Designing an antibody Fv against a bacterial ArsR family transcriptional regulator

Target sequence: MNQVTALDSKLDALADPTRRAIVELLVQQPHRASDLADATGVTRSRMSKHLRILLDAGIARDERPAHDARSRVFHLQPDAMNDMRRWLEQLQQQWDAQLQSFKEHVERQAE

Starting Fv, with VH and VL each numbered sequentially: VH: EVQLLESGGGLVQPGGSLRLSCAASGFTFSDYTMAWVRQAPGKGLEWVSLLALYGGLTYYADSVKGRFTISRDNSKNTLFLQMNRLRVEDTAVYFCVRMRKGDGNYFDLWGRGTLVTVSS VL: DIQMTQSPSTLSASVGDRVTMTCRASQTIEDYLAWYQQKPGKAPKLLIYQASSLQSGIPSRFSGSGSGTEFTLTISSLQPDDVATYYCQQYDGEYTFGLGTKVEIK

Structure prediction before any mutation:
């Protein structure tokens, strides 16, 4: 299956430092939008836009507690980073191979 | 006695620099998002910069981006504004402000202000 | 950017008069509006938040109303201590202030 579209969506979502801060806060615990807005200093309407981007990218999910349907609580998706981590690992492996090839070239010339 | 006290204003030439300080007392400083708002002589209010609680996130008005840097030292209950490459248009009284917790970006505590004059 | 238009720019009234001033936003801001009072030579002071909620310690003669794009600050009986410039500020998107309404005693 093609992972490029899902990866693009997550990279776009995390290009913003405020959205990276939101994700870091969600790693620590679930939060309401108001808690995230207070911590990051953004206004309510800007926080709603940030959270929609994170939801659409599959990085976050929300739920409404049964006892308080007016309160959305946001969570980090457990597997949200897997495709991005995989891509970065593949990129790192390719770079290490190029550096190793260059190192072997230099060592042969030192003889 | 909840208060904010600004200092560091003065007369500076265009292109110069100033560093403003704001000392907070009477509340738990580290719990609040802090900001700067300015007022040119005889003019209205203009938001300048905001420093969030989390992650050192900073926000700036377009008119000051790249020239001003907001920071804080929670151990000293102090907010700072480093102003570089000052212009005549930056002449204003600069107010340190505290953002109200929990419900958006309005300011429930204001310092008395410090005057910055940029003039040759 | 959300633009805030205040009117009138200057308002003269007598002690005891009911005084009304308006603030208009260029797009809906729901009720994310605050009002500030600034007396000459002083820092601004928060009066009203969330369009209509009175800040602690503010006299009850001050009230706010409105939602969406049109908001009103009312002083039910103007006092000499109310001579000031009044600013609205929206906080739905950016941090935008109106240009102010200056209130004077005749």
């Amino acid at each position: 299956m093609n992972q490029v579209t899902a990866l693009d969506s997550k990279l776009d979502a995390l290009a913003d430092p405020t959205r990276r801060a939101i994700v870091e806060l969600l790693v620590q615990q679930p939060h309401r939008a108001s808690d995230l807005a207070d911590a990051t200093g953004v206004t309510r309407s800007r926080m709603s836009k940030h959270l929609r981007i994170l939801l659409d990218a599959g990085i976050a999910r929300d739920e409404r507690p049964a006892h308080d349907a007016r309160s959305r609580v946001f969570h980090l998706q457990p597997d949200a980073m897997n495709d991005m981590r995989r891509w970065l690992e593949q990129l790192q492996q390719q770079w290490d191979a190029q550096l190793q090839s260059f190192k072997e070239h230099v060592e042969r010339q030192a003889e | 006695e909840v208060q904010l006290l600004e200092s560091g204003g003065g007369l500076v030439q265009p292109g110069g620099s100033l560093r403003l300080s704001c000392a907070a007392s009477g509340f738990t400083f580290s719990d609040y998002t802090m900001a700067w708002v300015r007022q040119a002589p005889g003019k209205g209010l203009e938001w300048v910069s905001l420093l969030a609680l989390y992650g050192g996130l900073t926000y700036y008005a377009d008119s000051v981006k790249g020239r001003f840097t907001i920071s804080r030292d929670n151990s000293k209950n102090t907010l700072f504004l480093q102003m570089n490459r000052l212009r005549v248009e930056d002449t204003a009284v600069y107010f340190c402000v505290r953002m109200r917790k929990g419900d958006g970006n309005y300011f429930d505590l204001w310092g008395r202000g410090t005057l910055v004059t940029v003039s040759s | 950017d959300i633009q805030m238009t205040q009117s009138p720019s200057t308002l003269s009234a007598s002690v005891g008069d009911r005084v009304t001033m308006t603030c208009r936003a260029s797009q809906t801001i729901e009720d994310y509006l605050a009002w500030y009072q600034q007396k000459p030579g002083k820092a601004p002071k928060l009066l009203i938040y969330q369009a209509s909620s009175l800040q602690s310690g503010i006299p009850s003669r001050f009230s706010g109303s409105g939602s969406g794009t049109e908001f009103t600050l009312t002083i039910s009986s103007l006092q000499p201590d109310d001579v000031a410039t009044y600013y609205c500020q929206q906080y739905d998107g950016e941090y935008t202030f109106g240009l102010g309404t200056k209130v004077e005693i005749k």

All structures and binding effects described here are computed predictions, not measurements.

What verdict describes the predicted effect of VH L53→E / L57→F on binding?

Result: Decline, and a large one. In the starting design, VH L53 rests on target A39 and forms a main-chain hydrogen bond with it, while VH L57 lies against target P17, T18 and T40. The variant cannot be placed reliably on the target. A charge or a bulkier ring may suit these surfaces poorly, but the two effects cannot be separated.

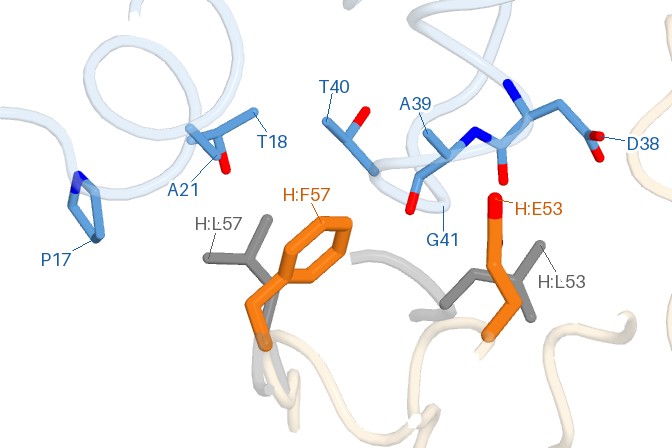
VH L53→E / L57→F overlaid on the earlier pose near target P17, T18, A39 and T40, with old side chains gray, new ones orange and target residues blue. Throughout, dashed lines are the polar contacts of just the one model drawn; a bond that most other predictions lack is treated as absent in the text.

Suppose VH A52→R / VL G93→P were introduced. Is binding predicted to drop?

Result: Yes, steeply. VH A52 sits against target T40, and VL G93 grazes target T43, S45 and R46. No dependable binding position emerges. Arginine may be too large for the alanine's space, or proline may constrain CDR-L3.

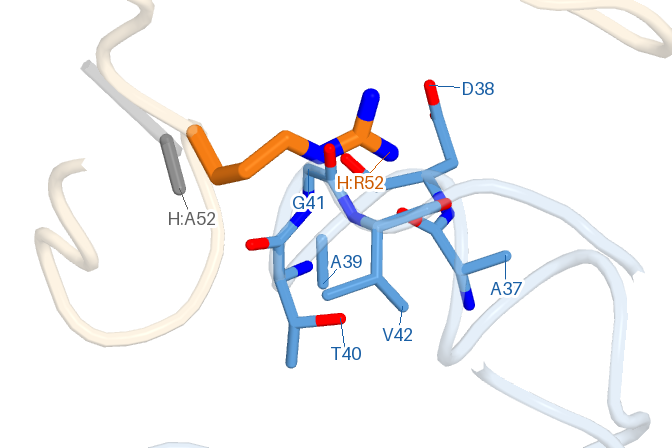
VH A52→R overlaid on the earlier pose near target A39, T40 and G41.

Briefly, what does VH T33→N do to predicted binding?

Result: Improves it. The CDR-H1 threonine only brushes target D38, whereas asparagine hydrogen-bonds to that residue's backbone. Its amide probably reaches a carbonyl exposed near the end of the target helix. Although VH L53 loses its main-chain bond to target A39, this variant becomes the running best.

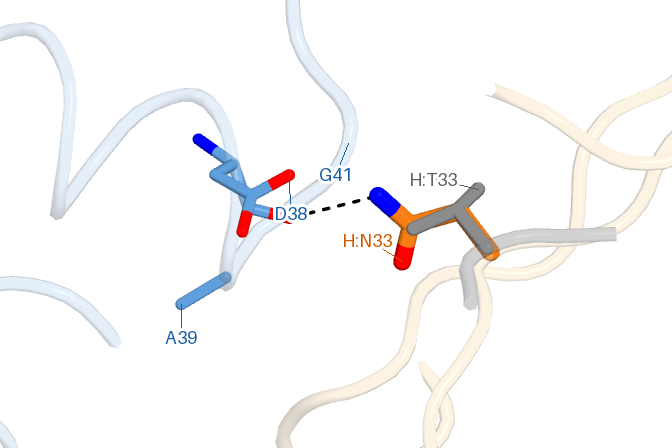
VH T33→N beside target D38, A39 and G41.

How does predicted binding respond to VL D92→L / Y95→W?

Result: Decline. VL L92 keeps main-chain bonds to target T43 and S45 and leans on target R44. VL W95 still covers target T43, but the tyrosine's hydrogen bond to the target G41 backbone is gone, as is the bond from VL G93 to target T43. Lost polar contacts may explain the drop, though neither change is tested alone.

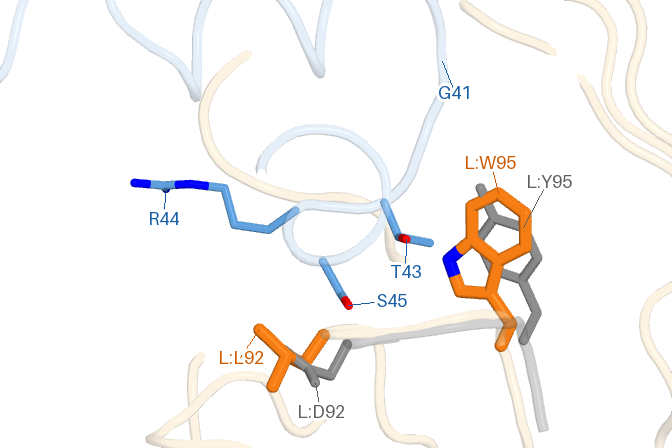
VL D92→L / Y95→W with target G41, T43, R44 and S45.

Assume VH L53→P / M99→R were made. Is binding expected to fall?

Result: No, it is expected to rise. VH M99, in CDR-H3, has no stable contact, but arginine lies against target G41 and hydrogen-bonds to the backbone of target A37, G41 and V42. Its long, positive side chain plausibly suits the carbonyls where helix turns into loop. VH P53 also settles onto target A39, which the leucine was by now only grazing, so it may contribute. Both changes join the running best.

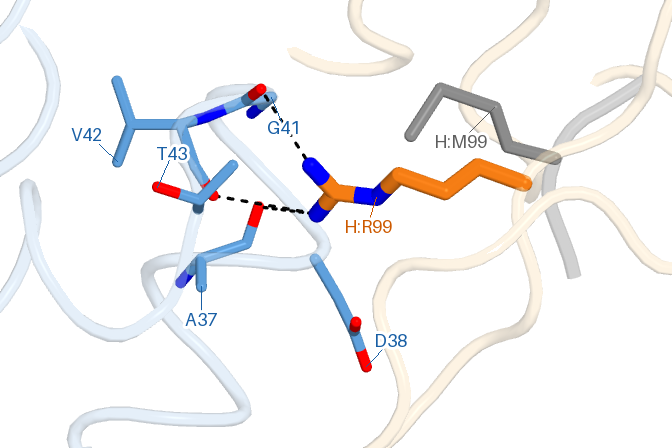
VH M99→R among target A37, D38, G41, V42 and T43.

In short, what does VH R99→Q mean for modelled binding?

Result: Impairs it severely. With the arginine's backbone bonds removed, the model finds no convincing complex. Glutamine can donate hydrogen bonds too, but it is shorter and neutral, which suggests that reach or charge matters here.

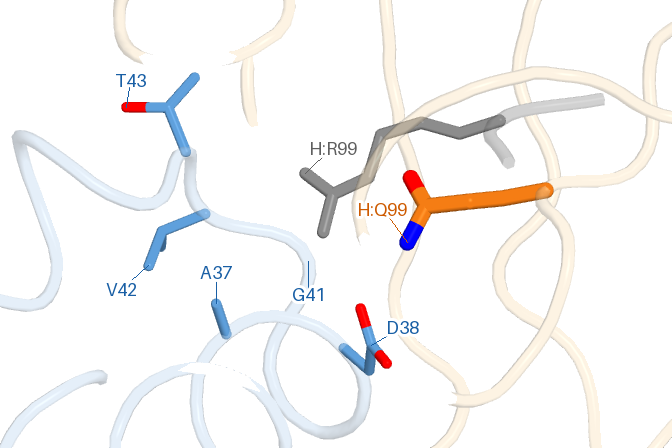
VH R99→Q near target A37, G41 and V42.

Which word sums up the predicted effect of VH R99→Q / VL Y91→T?

Result: Decline. VH Q99 holds no lasting contact in place of the arginine's network. VL Y91 skims target T43, and threonine merely skims target T43 and R44. The contacts do not explain why this drop is milder than with glutamine alone.

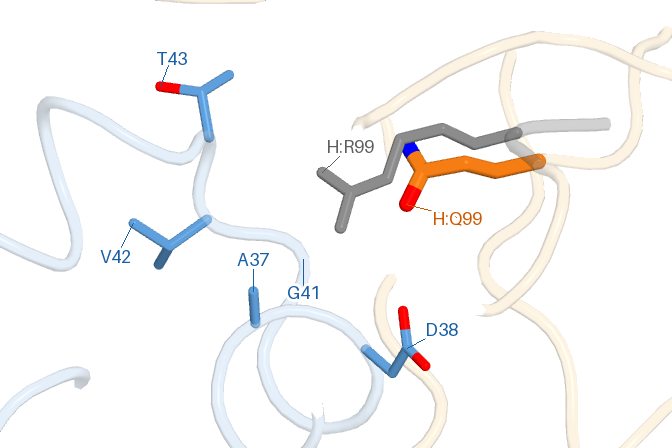
VH R99→Q shown with target A37, D38, G41 and V42.

If VH R99→Y / VL Y32→S were introduced, would predicted binding drop?

Result: Yes, sharply, and the Fv's placement becomes uncertain. Tyrosine probably cannot reproduce the arginine's bonds to the target backbone. VL Y32 has only a glancing contact with target R44 in the running best, though its loss could also count.

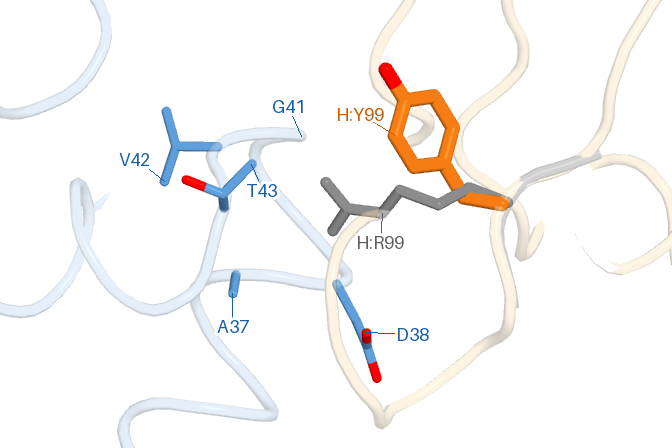
VH R99→Y overlaid on the earlier pose near target A37, G41 and V42.

Briefly, how does VH Y54→R affect computed binding?

Result: Impairs it greatly. This CDR-H2 tyrosine nestles against target A21, L25 and A39, hydrogen-bonds to target E24 and pairs its main chain with target A39. Arginine might seem a natural partner for E24, yet it keeps no stable contact. The largely nonpolar patch appears to favor a ring over a flexible, charged chain.

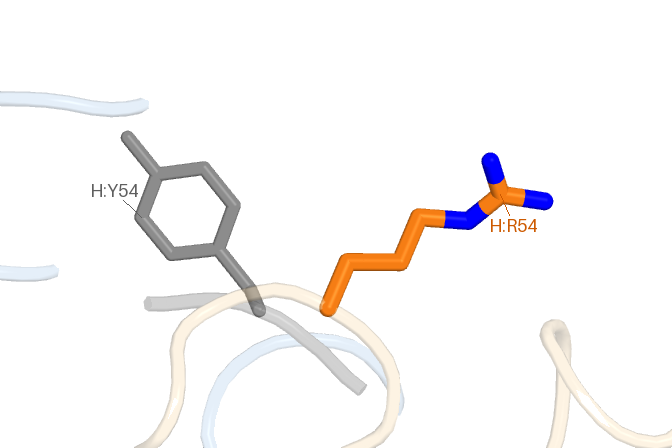
VH Y54→R with the old binder overlaid on the new pose, and no target residue near enough to draw.

What verdict fits the predicted consequence of VH A52→M?

Result: Decline, by a wide margin. Alanine fits against target T40, while methionine leaves no trustworthy model of the complex. Together with the earlier arginine variant, this suggests room for only a small side chain.

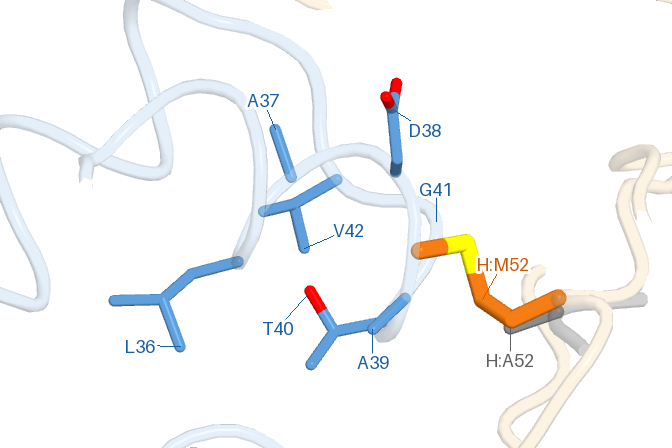
VH A52→M overlaid on the earlier pose near target A39, T40 and G41.

Suppose VL Y91→L were made. Is binding predicted to weaken?

Result: No, it is predicted to stay about level. Tyrosine brushes target T43, and leucine brushes target T43 and S45, so this position seems peripheral. Neighboring VL D92 loses a backbone hydrogen bond to target S45 at little apparent cost. The running best keeps its tyrosine.

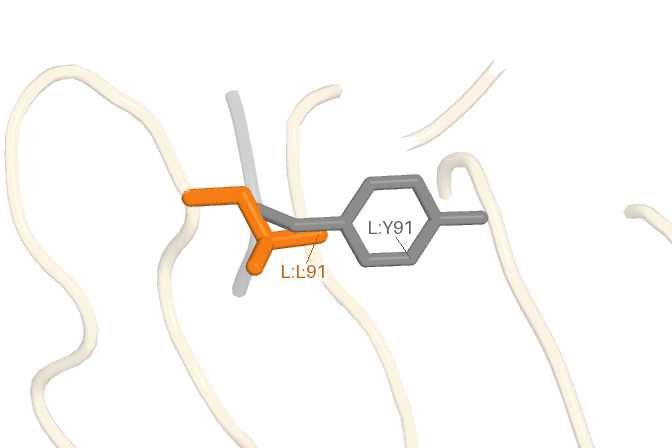
VL Y91→L, with no target residue near enough to draw.

In brief, what does VH G102→K / VL G93→E do to predicted binding?

Result: Improves it. VL G93 offers a backbone bond to target T43, whereas glutamate forms a salt bridge with target K49, on a helix that also carries the basic R44 and R46. VH K102 keeps the glycine's backbone bond to target D38. A few contacts lapse, including that of VH K101 with target D38. The salt bridge is a plausible source of the gain, but it is not isolated. Both changes enter the running best.

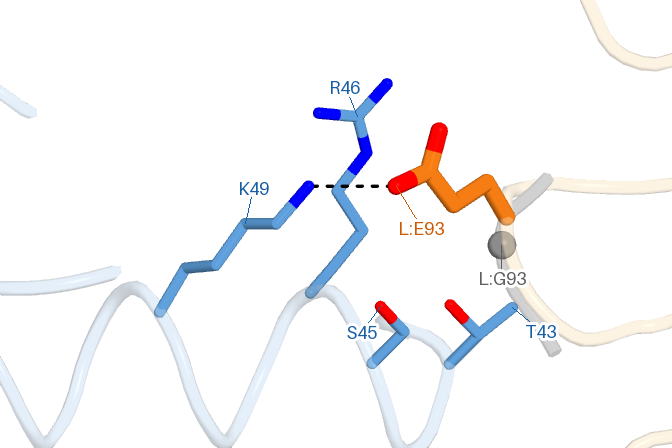
VL G93→E with target T43, S45, R46 and K49.

What is the expected effect of VH N33→V / Y54→R on binding?

Result: Decline. Valine touches target G41 but lacks the amide that bonded to the target D38 backbone. Arginine again finds no lasting partner in place of the tyrosine's contacts. A new salt bridge from VL E93 to target R46 does not appear to make up for these losses.

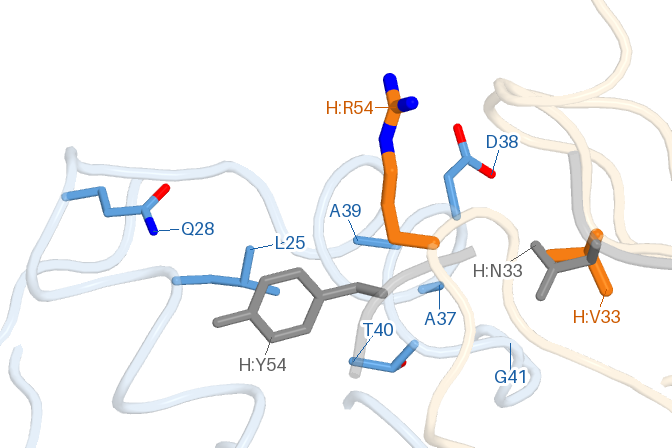
VH N33→V / Y54→R near target L25, D38, A39 and G41.

Assume VH Y54→F / VL E94→K were introduced. Is predicted binding lower?

Result: Yes, much lower, with no credible docked arrangement. Phenylalanine keeps the ring but lacks the hydroxyl to bond with target E24. Lysine puts a positive charge where glutamate paired with target R46. Either could be responsible.

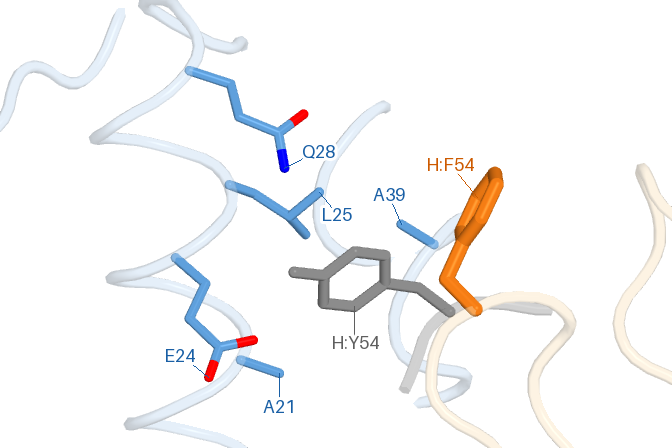
VH Y54→F overlaid on the earlier pose near target A21, E24, L25 and A39.

Briefly, what follows for modelled binding from VH N33→G / L57→F?

Result: It is badly impaired. Glycine gives up the bond to the target D38 backbone. Phenylalanine still meets target P17 and T18 but trades target T40 for A21. Elsewhere, VH Y59 loses its bond to target T18, and VH K102 comes near the like-charged target R32. Both variants carrying this phenylalanine fare poorly, hinting at crowding, but each includes another change.

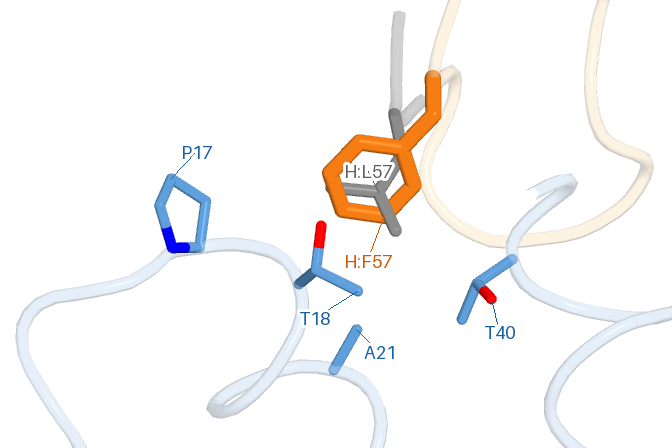
VH L57→F beside target P17, T18, A21 and T40.

What verdict captures the predicted effect of VL E94→D on binding?

Result: None, or nearly none. Aspartate preserves the salt bridge with target R46, rests against that residue and adds a backbone bond to target T43. VL E30 and D92 gain salt bridges with target R44, yet the extra contacts bring no clear benefit. Either acid seems to serve, and the running best retains glutamate.

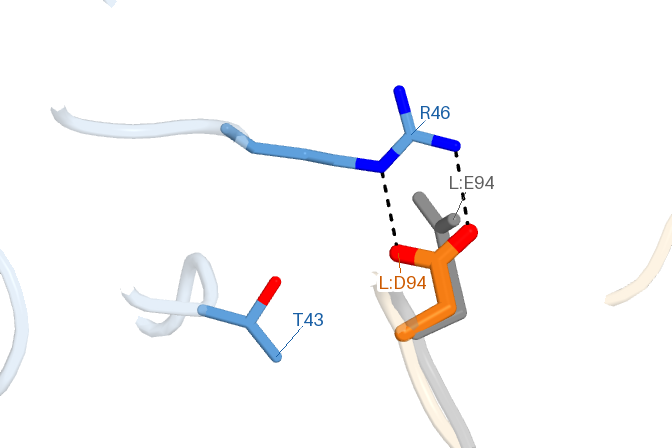
VL E94→D beside target T43 and R46.

The best design overall carries VH T33→N / L53→P / M99→R / G102→K and VL G93→E. It is predicted to bind far better than the start, with moderate confidence in the modelled interface.

Final sequence: VH: EVQLLESGGGLVQPGGSLRLSCAASGFTFSDYNMAWVRQAPGKGLEWVSLLAPYGGLTYYADSVKGRFTISRDNSKNTLFLQMNRLRVEDTAVYFCVRRRKKDGNYFDLWGRGTLVTVSS VL: DIQMTQSPSTLSASVGDRVTMTCRASQTIEDYLAWYQQKPGKAPKLLIYQASSLQSGIPSRFSGSGSGTEFTLTISSLQPDDVATYYCQQYDEEYTFGLGTKVEIK

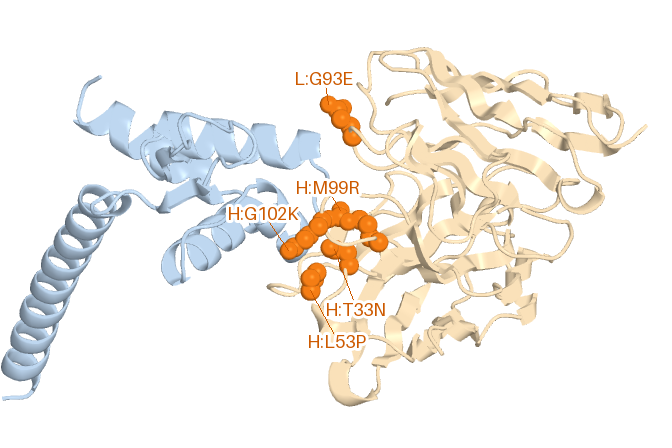
The whole final complex, with the target pale blue, the binder pale orange and side chains that differ from the start as orange spheres.

The predictions favor a binder that grips the helix end and loop from target A37 to T43. Hydrogen-bond donors suit its backbone, with arginine at VH 99 and asparagine at VH 33. Around them, CDR-H2 supplies close packing: L50 on target G41, a small A52 on target T40, P53 on target A39, and L57 and Y59 by target T18 and T40. Tyrosine at VH 54 both covers target A21 and L25 and bonds to target E24. In CDR-L3, acidic side chains at VL 93 and 94 complement target K49 and R46, while VL Y95 covers target T43.

The predictions most clearly disfavor enlarging VH A52, replacing VH R99 with glutamine and putting arginine at VH 54. On the weaker evidence of paired changes, they also argue against removing the VH N33 amide, placing phenylalanine at VH 57 and reversing the charge at VL 94.